The binder covered a stretch of the HTH-type transcriptional regulator LrpC where helix and strand residues formed a hydrophobic patch, bordered by acidic side chains and an extended loop. It was a minibinder of 78 residues, folded into two helices.

Target sequence: MDVTDYRIIEILQKDGRISMKDLGKIVGLTSPAVSERVKRLEESGVIEGYKAIVNPDALGRVIKAFIHIALPSDKYELFLETARKDPRIVECHHITGDDCSLLKVIVKDMYELENVIDSIKSIGTTKTSVILSTPIQTKSIL

Starting binder: MTKAERDALKDELYRLQVRLHRVDRQIRRVDDQLDYRRLRGIDDGTTRALRRRLARLQRRQGRLDVAAMAVLRKLGYA

This is the structural model for those sequences.
Amino acid sequence: MDVTDYRIIEILQKDGRISMKDLGKIVGLTSPAVSERVKRLEESGVIEGYKAIVNPDALGRVIKAFIHIALPSDKYELFLETARKDPRIVECHHITGDDCSLLKVIVKDMYELENVIDSIKSIGTTKTSVILSTPIQTKSIL
Amino acid sequence: MTKAERDALKDELYRLQVRLHRVDRQIRRVDDQLDYRRLRGIDDGTTRALRRRLARLQRRQGRLDVAAMAVLRKLGYA
Repeated sequence: MDVTDYRIIEILQKDGRISMKDLGKIVGLTSPAVSERVKRLEESGVIEGYKAIVNPDALGRVIKAFIHIALPSDKYELFLETARKDPRIVECHHITGDDCSLLKVIVKDMYELENVIDSIKSIGTTKTSVILSTPIQTKSIL
Repeated sequence: MTKAERDALKDELYRLQVRLHRVDRQIRRVDDQLDYRRLRGIDDGTTRALRRRLARLQRRQGRLDVAAMAVLRKLGYA
């Protein structure tokens, strides 16, 4: 990857819907030339895709939390199946520690948060940290 | 703590979270505007006004954080 490729990646992380014409103007390439570079970055897996960023408050899901769960290794597969089916669980990370996973949940209120915790506490020991604020959400990794 | 008292705390936390999320979004918007100006070397009266707005928003966020933490402690989450 050259300097132009890094500039393309930085710009796309800020505006994934930018036109190839406008992107080309910024980086000093024609629309076909920048389009070919973007295609190569996508095909190589440097760019994994594009997704809308949604404001959960607008969907009535106001409470966010991290749930740490420690569970026996023989229950991990069942736990994952449960998490995959639950739309309130938006991230699941297998982390270091004594068979630990870290969940991010986005729910409508504290009643629903309790319901999520109750749904998994029979599988393992949970600890919940309610997110107060998120002053830095997602930054360019360049 | 009675169910009614616990329910009231849950409702209070909901309202605080709505306010916190609004302040968060405002802070992120001002940060983006300041970053745009920094990258272009713009440091004028508008830039100074944006910095003052950021400071006010950060103080409001701090007060709401304290209030939300107090409610969460009563609910057993802190």

The target's patch included I63, M110 and V130, and the loop ran from I131 to Q137. All structures and binding effects here were computed rather than measured, so they may be mistaken. Each trial mutated the binder and was compared with the best design so far.

## Trial 1: K10R+D24L

K10R+D24L lowered predicted affinity. The binder's K10 had formed a salt bridge with target E114, and D24 a hydrogen bond with the backbone of target T134. Leucine cannot make that side-chain bond, a possible cause, but the variant could not be placed reliably and neither mutation was tested alone.

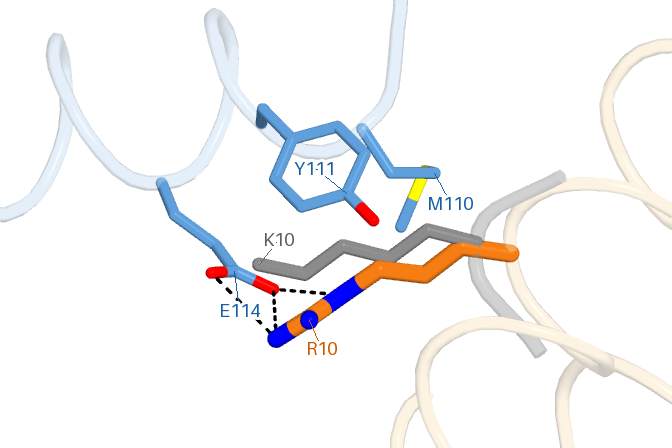
K10R near target M110, Y111 and E114, with the old side chain gray, the new one orange and target residues blue. Throughout, dashed lines are the polar contacts of just the one model drawn; the text goes by what most predictions agree on, which may be fewer bonds.

## Trial 2: Y77R

Y77R underperformed in silico. From the binder's terminal loop, Y77 had rested against target M110, I117, T128 and V130. No trustworthy binding geometry emerged for arginine, whose charge probably suited this largely nonpolar patch poorly.

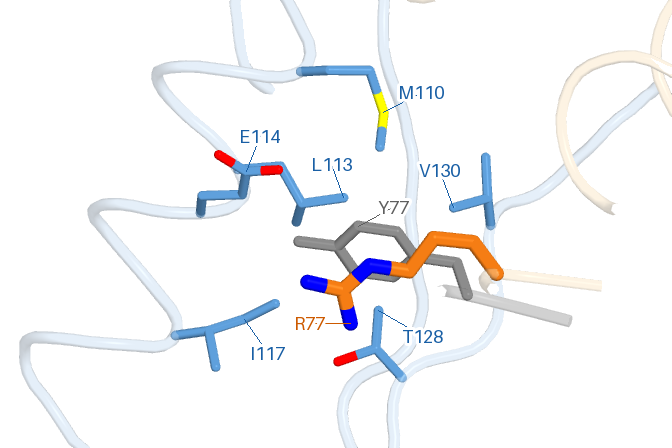
Y77R with target M110, I117, T128 and V130.

## Trial 3: R28M+Q61V

R28M+Q61V left predicted affinity about the same. Methionine kept contact with target Q137 but gave up arginine's hydrogen bonds to that residue and the T134 backbone. Binder position 61 only grazed the loop before and after. New contacts elsewhere, from binder L20 and R25, may have offset the losses. The starting design was retained.

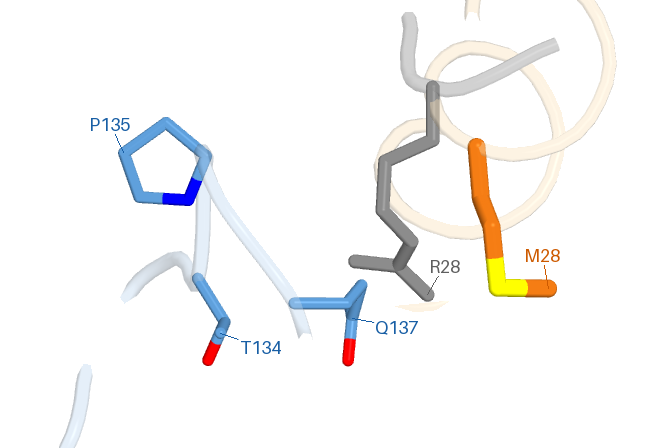
R28M beside target T134, P135 and Q137.

## Trial 4: D11P+R25I

With D11P+R25I, the modelled interface deteriorated. Binder D11 had hardly reached target Y111, while R25 had paired with target D57. The variant's placement was uncertain, but isoleucine cannot form that salt bridge and proline tends to disrupt helices, so either change to the first helix could have hurt.

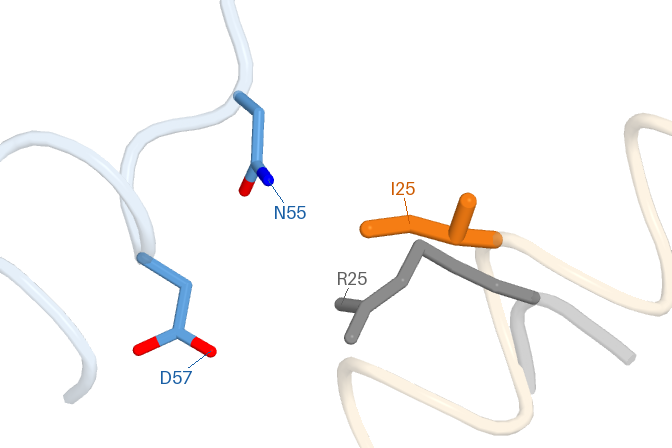
R25I near target N55 and D57.

## Trial 5: L39I+A68L

Predicted affinity fell with L39I+A68L. Binder L39, in the first helix, had only brushed target K14, as A68 in the second had brushed target L132. These marginal contacts did not explain the result, and the variant yielded no dependable complex to inspect.

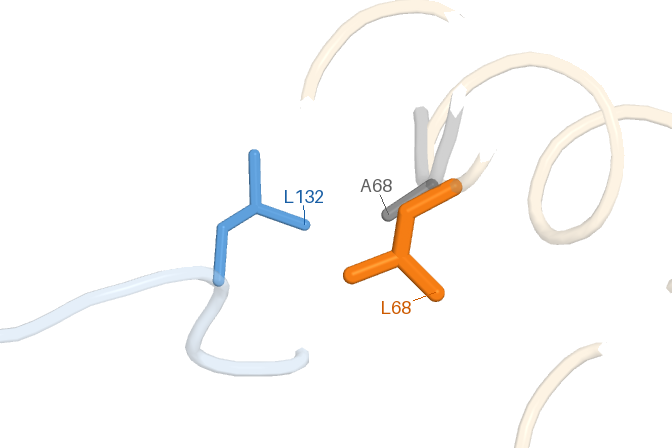
A68L next to target L132.

## Trial 6: Y77Q

Y77Q gave lower predicted affinity, and its bound arrangement remained unresolved. Glutamine is polar but neutral, so charge alone could not account for the results at this position. Losing tyrosine's hydrophobic contact with target M110 and its neighbours was a likelier common cause.

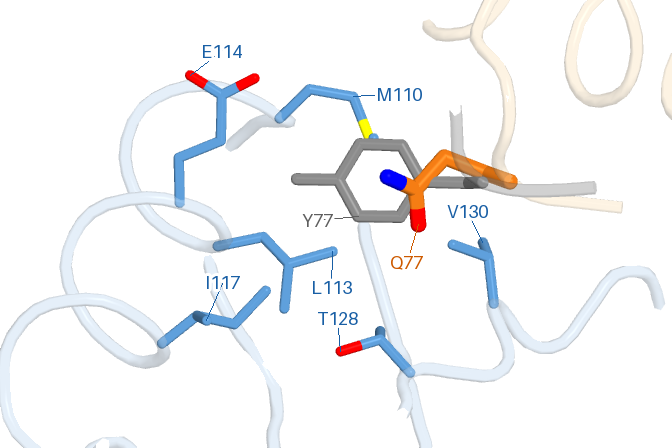
Y77Q with target M110, I117, T128 and V130.

## Trial 7: L13V+R28W

L13V+R28W outperformed the starting design in silico by a wide margin. Valine, like leucine, touched target M110. Farther along the first helix, tryptophan preserved the hydrogen bond to the target's T134 backbone and lay against T134 and Q137. Its indole offers both a donor and a broad face, which plausibly suited the loop.

Binder L20 gained contact with target L132 and S133, and R25 bonded to target N55, but the same additions had brought no net gain in trial 3. Neither mutation was isolated, and both were carried forward.

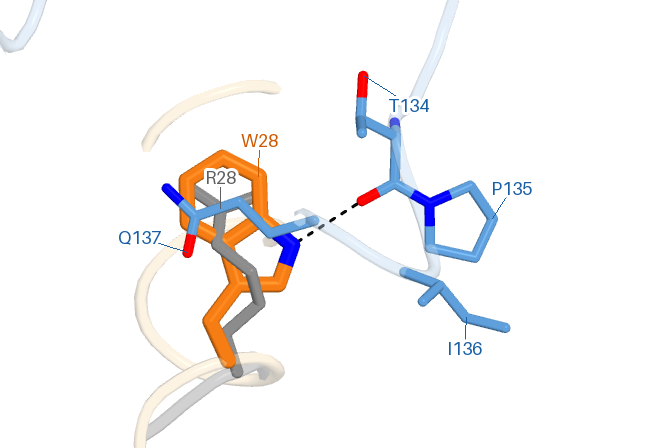
R28W along target T134, P135, I136 and Q137.

## Trial 8: D24F+L72F

After D24F+L72F, predicted affinity fell sharply. Binder F24 touched target T134 and P135 but lacked aspartate's bond to the T134 backbone. F72 added contact with target L132, yet its neighbours on the second helix, Q61 and D65, lost their hold on the loop. The extra bulk may have displaced polar interactions that it could not replace.

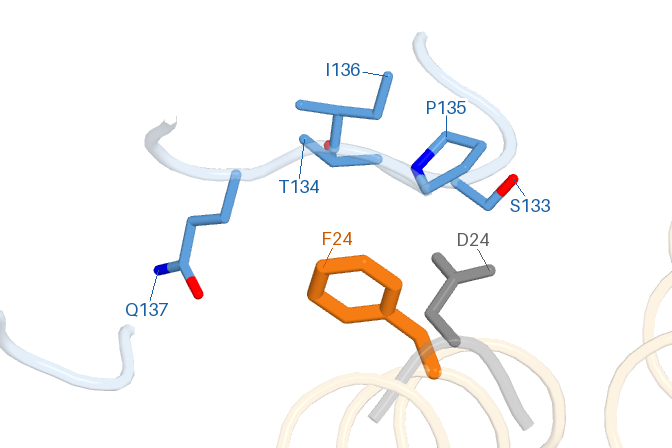
D24F beside the target loop from S133 to Q137.

## Trial 9: H21N

H21N improved the modelled interface. In the middle of the first helix, asparagine kept histidine's hydrogen bond to target D57 and traded packing against V62 for a bond to its backbone. The compact amide probably fitted these polar groups better.

Nearby, binder Q17 shifted its bond from the backbone of target I131 to that of L132, and binder D11 replaced D7 in bonding to target Y111. The mutation was kept.

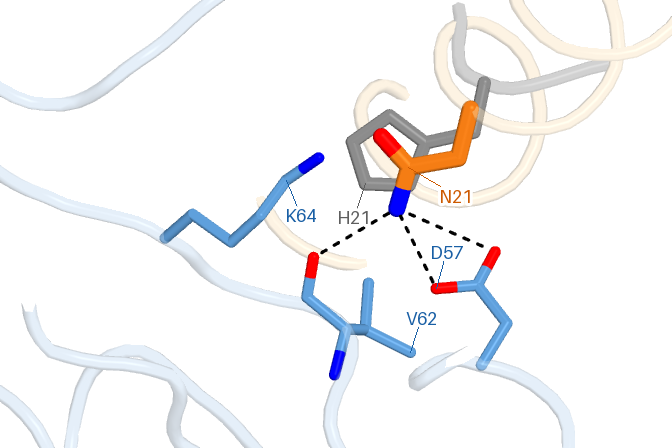
H21N among target D57, V62 and K64.

## Trial 10: K10W+V13Y

The K10W+V13Y variant underperformed in silico. Binder Y13 reached target I63 as well as M110, but W10 gave up the salt bridge to target E114, and binder positions 7, 10 and 11 lost interactions with target Y111. Those losses may have outweighed any benefit from tyrosine, whose own effect was unknown.

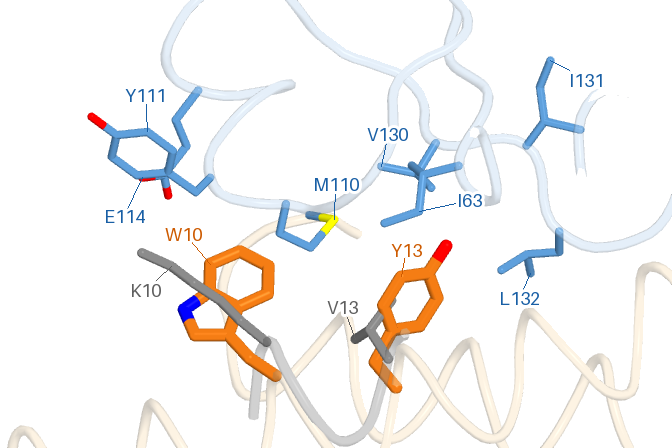
K10W+V13Y with target I63, M110, Y111 and E114.

## Trial 11: V13F+A68G

Predicted affinity rose with V13F+A68G. Where valine had met only target M110, phenylalanine also reached I63, V130 and L132, spreading a nonpolar ring across the hydrophobic patch. Binder position 68 still only skimmed L132. The contacts pointed to F13 as the likelier contributor, though the trial did not separate the two. Both joined the best design so far.

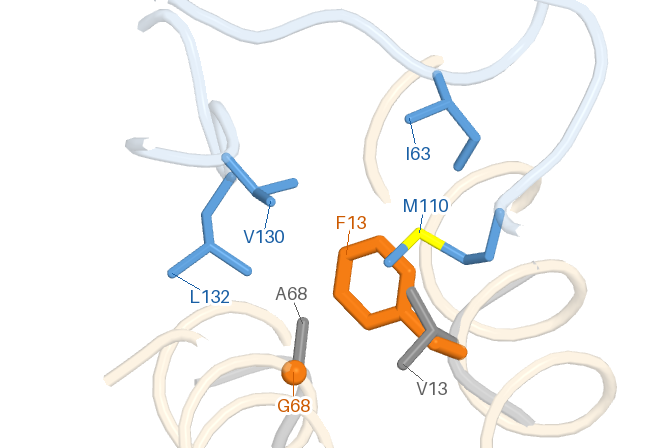
V13F+A68G with target I63, M110, V130 and L132.

## Trial 12: R38E+Y77M

R38E+Y77M roughly matched the best design so far in silico and was not adopted. Glutamate removed a positive charge near target K14 without forming a lasting contact. Methionine retained contact with target M110 but not L113, T128 or V130. A nonpolar side chain may have sufficed at position 77, or reduced repulsion may have masked a loss.

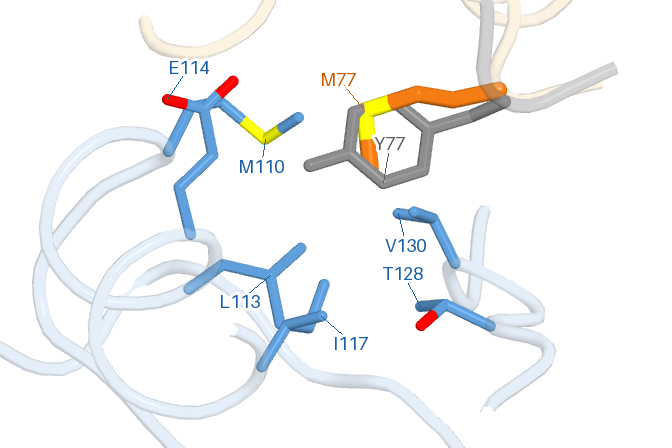
Y77M near target M110, L113, T128 and V130.

## Trial 13: L75P

The modelled interface deteriorated with L75P. Leucine had made only glancing contact with target M110, and proline made none that persisted. Binder L72 also lost target L132, while D7 and D11 lost hydrogen bonds to target Y111. Proline probably distorted the end of the second helix, with effects beyond its own position.

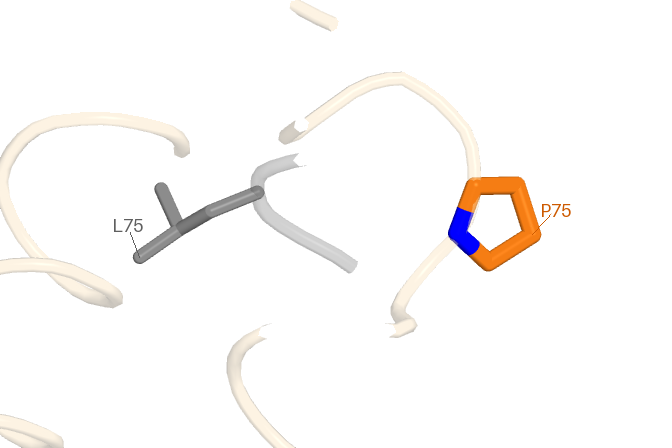
L75P, with the old binder laid onto the new pose.

## Trial 14: F13L+D65R

For F13L+D65R, predicted affinity was lower. Leucine reached only target M110, giving up the ring's wider coverage. On the second helix, arginine leaned against target L132 in place of aspartate's hydrogen bonds to the side chain and backbone of S133. Either loss could have accounted for the decline.

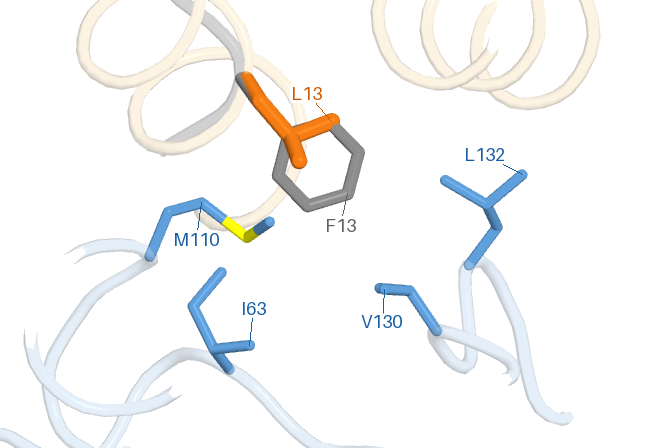
F13L with target I63, M110, V130 and L132.

## Trial 15: D7L+L20Y

D7L+L20Y underperformed badly in silico. Binder position 7 still touched target Y111 but lost its backbone hydrogen bond. Y20 kept contact with target L132 but not S133, and binder D65 lost its bond to the S133 backbone. Tyrosine may have crowded the loop, although D7L could also have contributed.

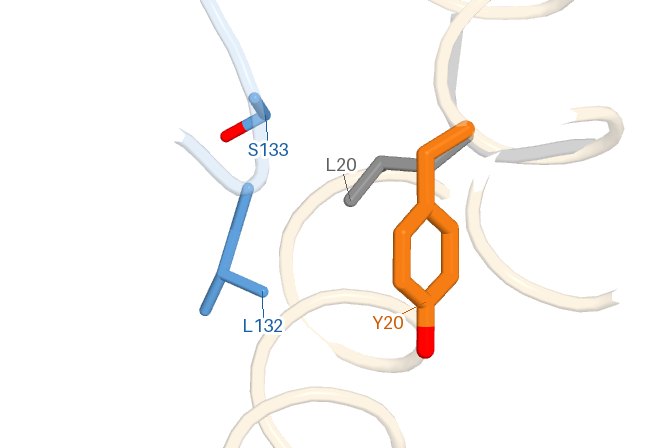
L20Y beside target L132 and S133.

## Trial 16: L20W+D65Q

L20W+D65Q gave far lower predicted affinity. Tryptophan still met target L132 and S133, but glutamine did not reproduce aspartate's bonds to S133, and binder Q61 lost target P135. As in trials 8, 14 and 15, a decline accompanied loss of the bond from position 65 to the S133 backbone, suggesting that it mattered.

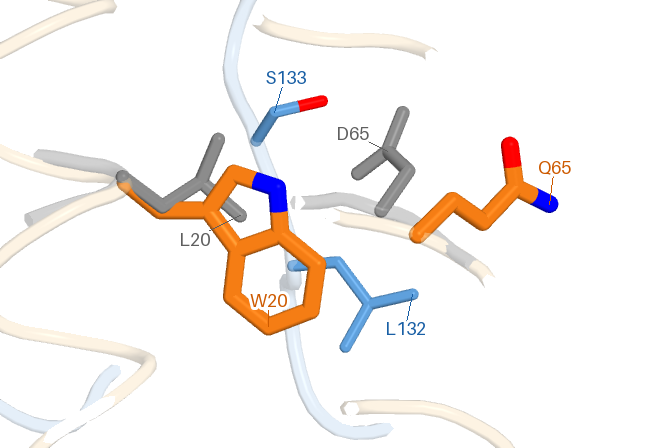
L20W+D65Q beside target L132 and S133.

## Trial 17: Y77E

With Y77E, predicted affinity fell. Glutamate held no stable contact where tyrosine had covered target M110, L113, T128 and V130. Together with the arginine, glutamine and methionine variants, this suggested a preference for nonpolar surface over a charged or strongly polar side chain.

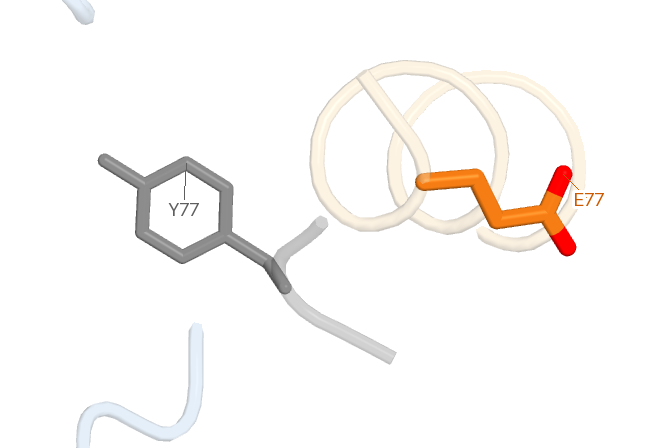
Y77E, with the old binder laid onto the new pose.

## What the predictions favor

The best design overall came from trial 11. It carried L13F+H21N+R28W+A68G relative to the start, and its predicted affinity was far higher, with a confidently modelled interface.

Final binder: MTKAERDALKDEFYRLQVRLNRVDRQIWRVDDQLDYRRLRGIDDGTTRALRRRLARLQRRQGRLDVAGMAVLRKLGYA

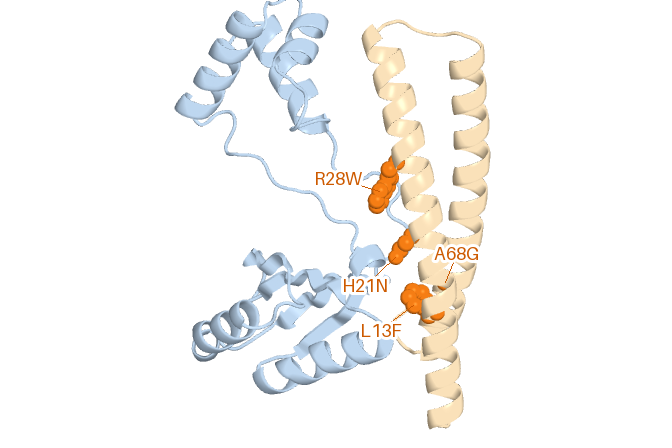
The final complex, with the target pale blue, the binder pale orange and side chains that differ from the start as orange spheres.

At the target's hydrophobic patch, the predictions favor nonpolar coverage: phenylalanine at binder position 13, supported by L72, and tyrosine or perhaps methionine at 77. At its rim, binder R6 and K10 supply positive charges for target E114, while D7 and D11 engage target Y111.

Elsewhere, they favor well-placed hydrogen bonds, often to the target's backbone. Binder N21 suits target D57 and V62, D65 suits target S133, and D24 and W28 suit target T134, with leucine at binder position 20 lying against the same loop. Among the gains only H21N was tested alone, so the other assignments are less certain.

The predictions argue against proline in the helices, charged or amide side chains at 77, and large rings at 10, 20 or 24 that come at the expense of salt bridges or hydrogen bonds.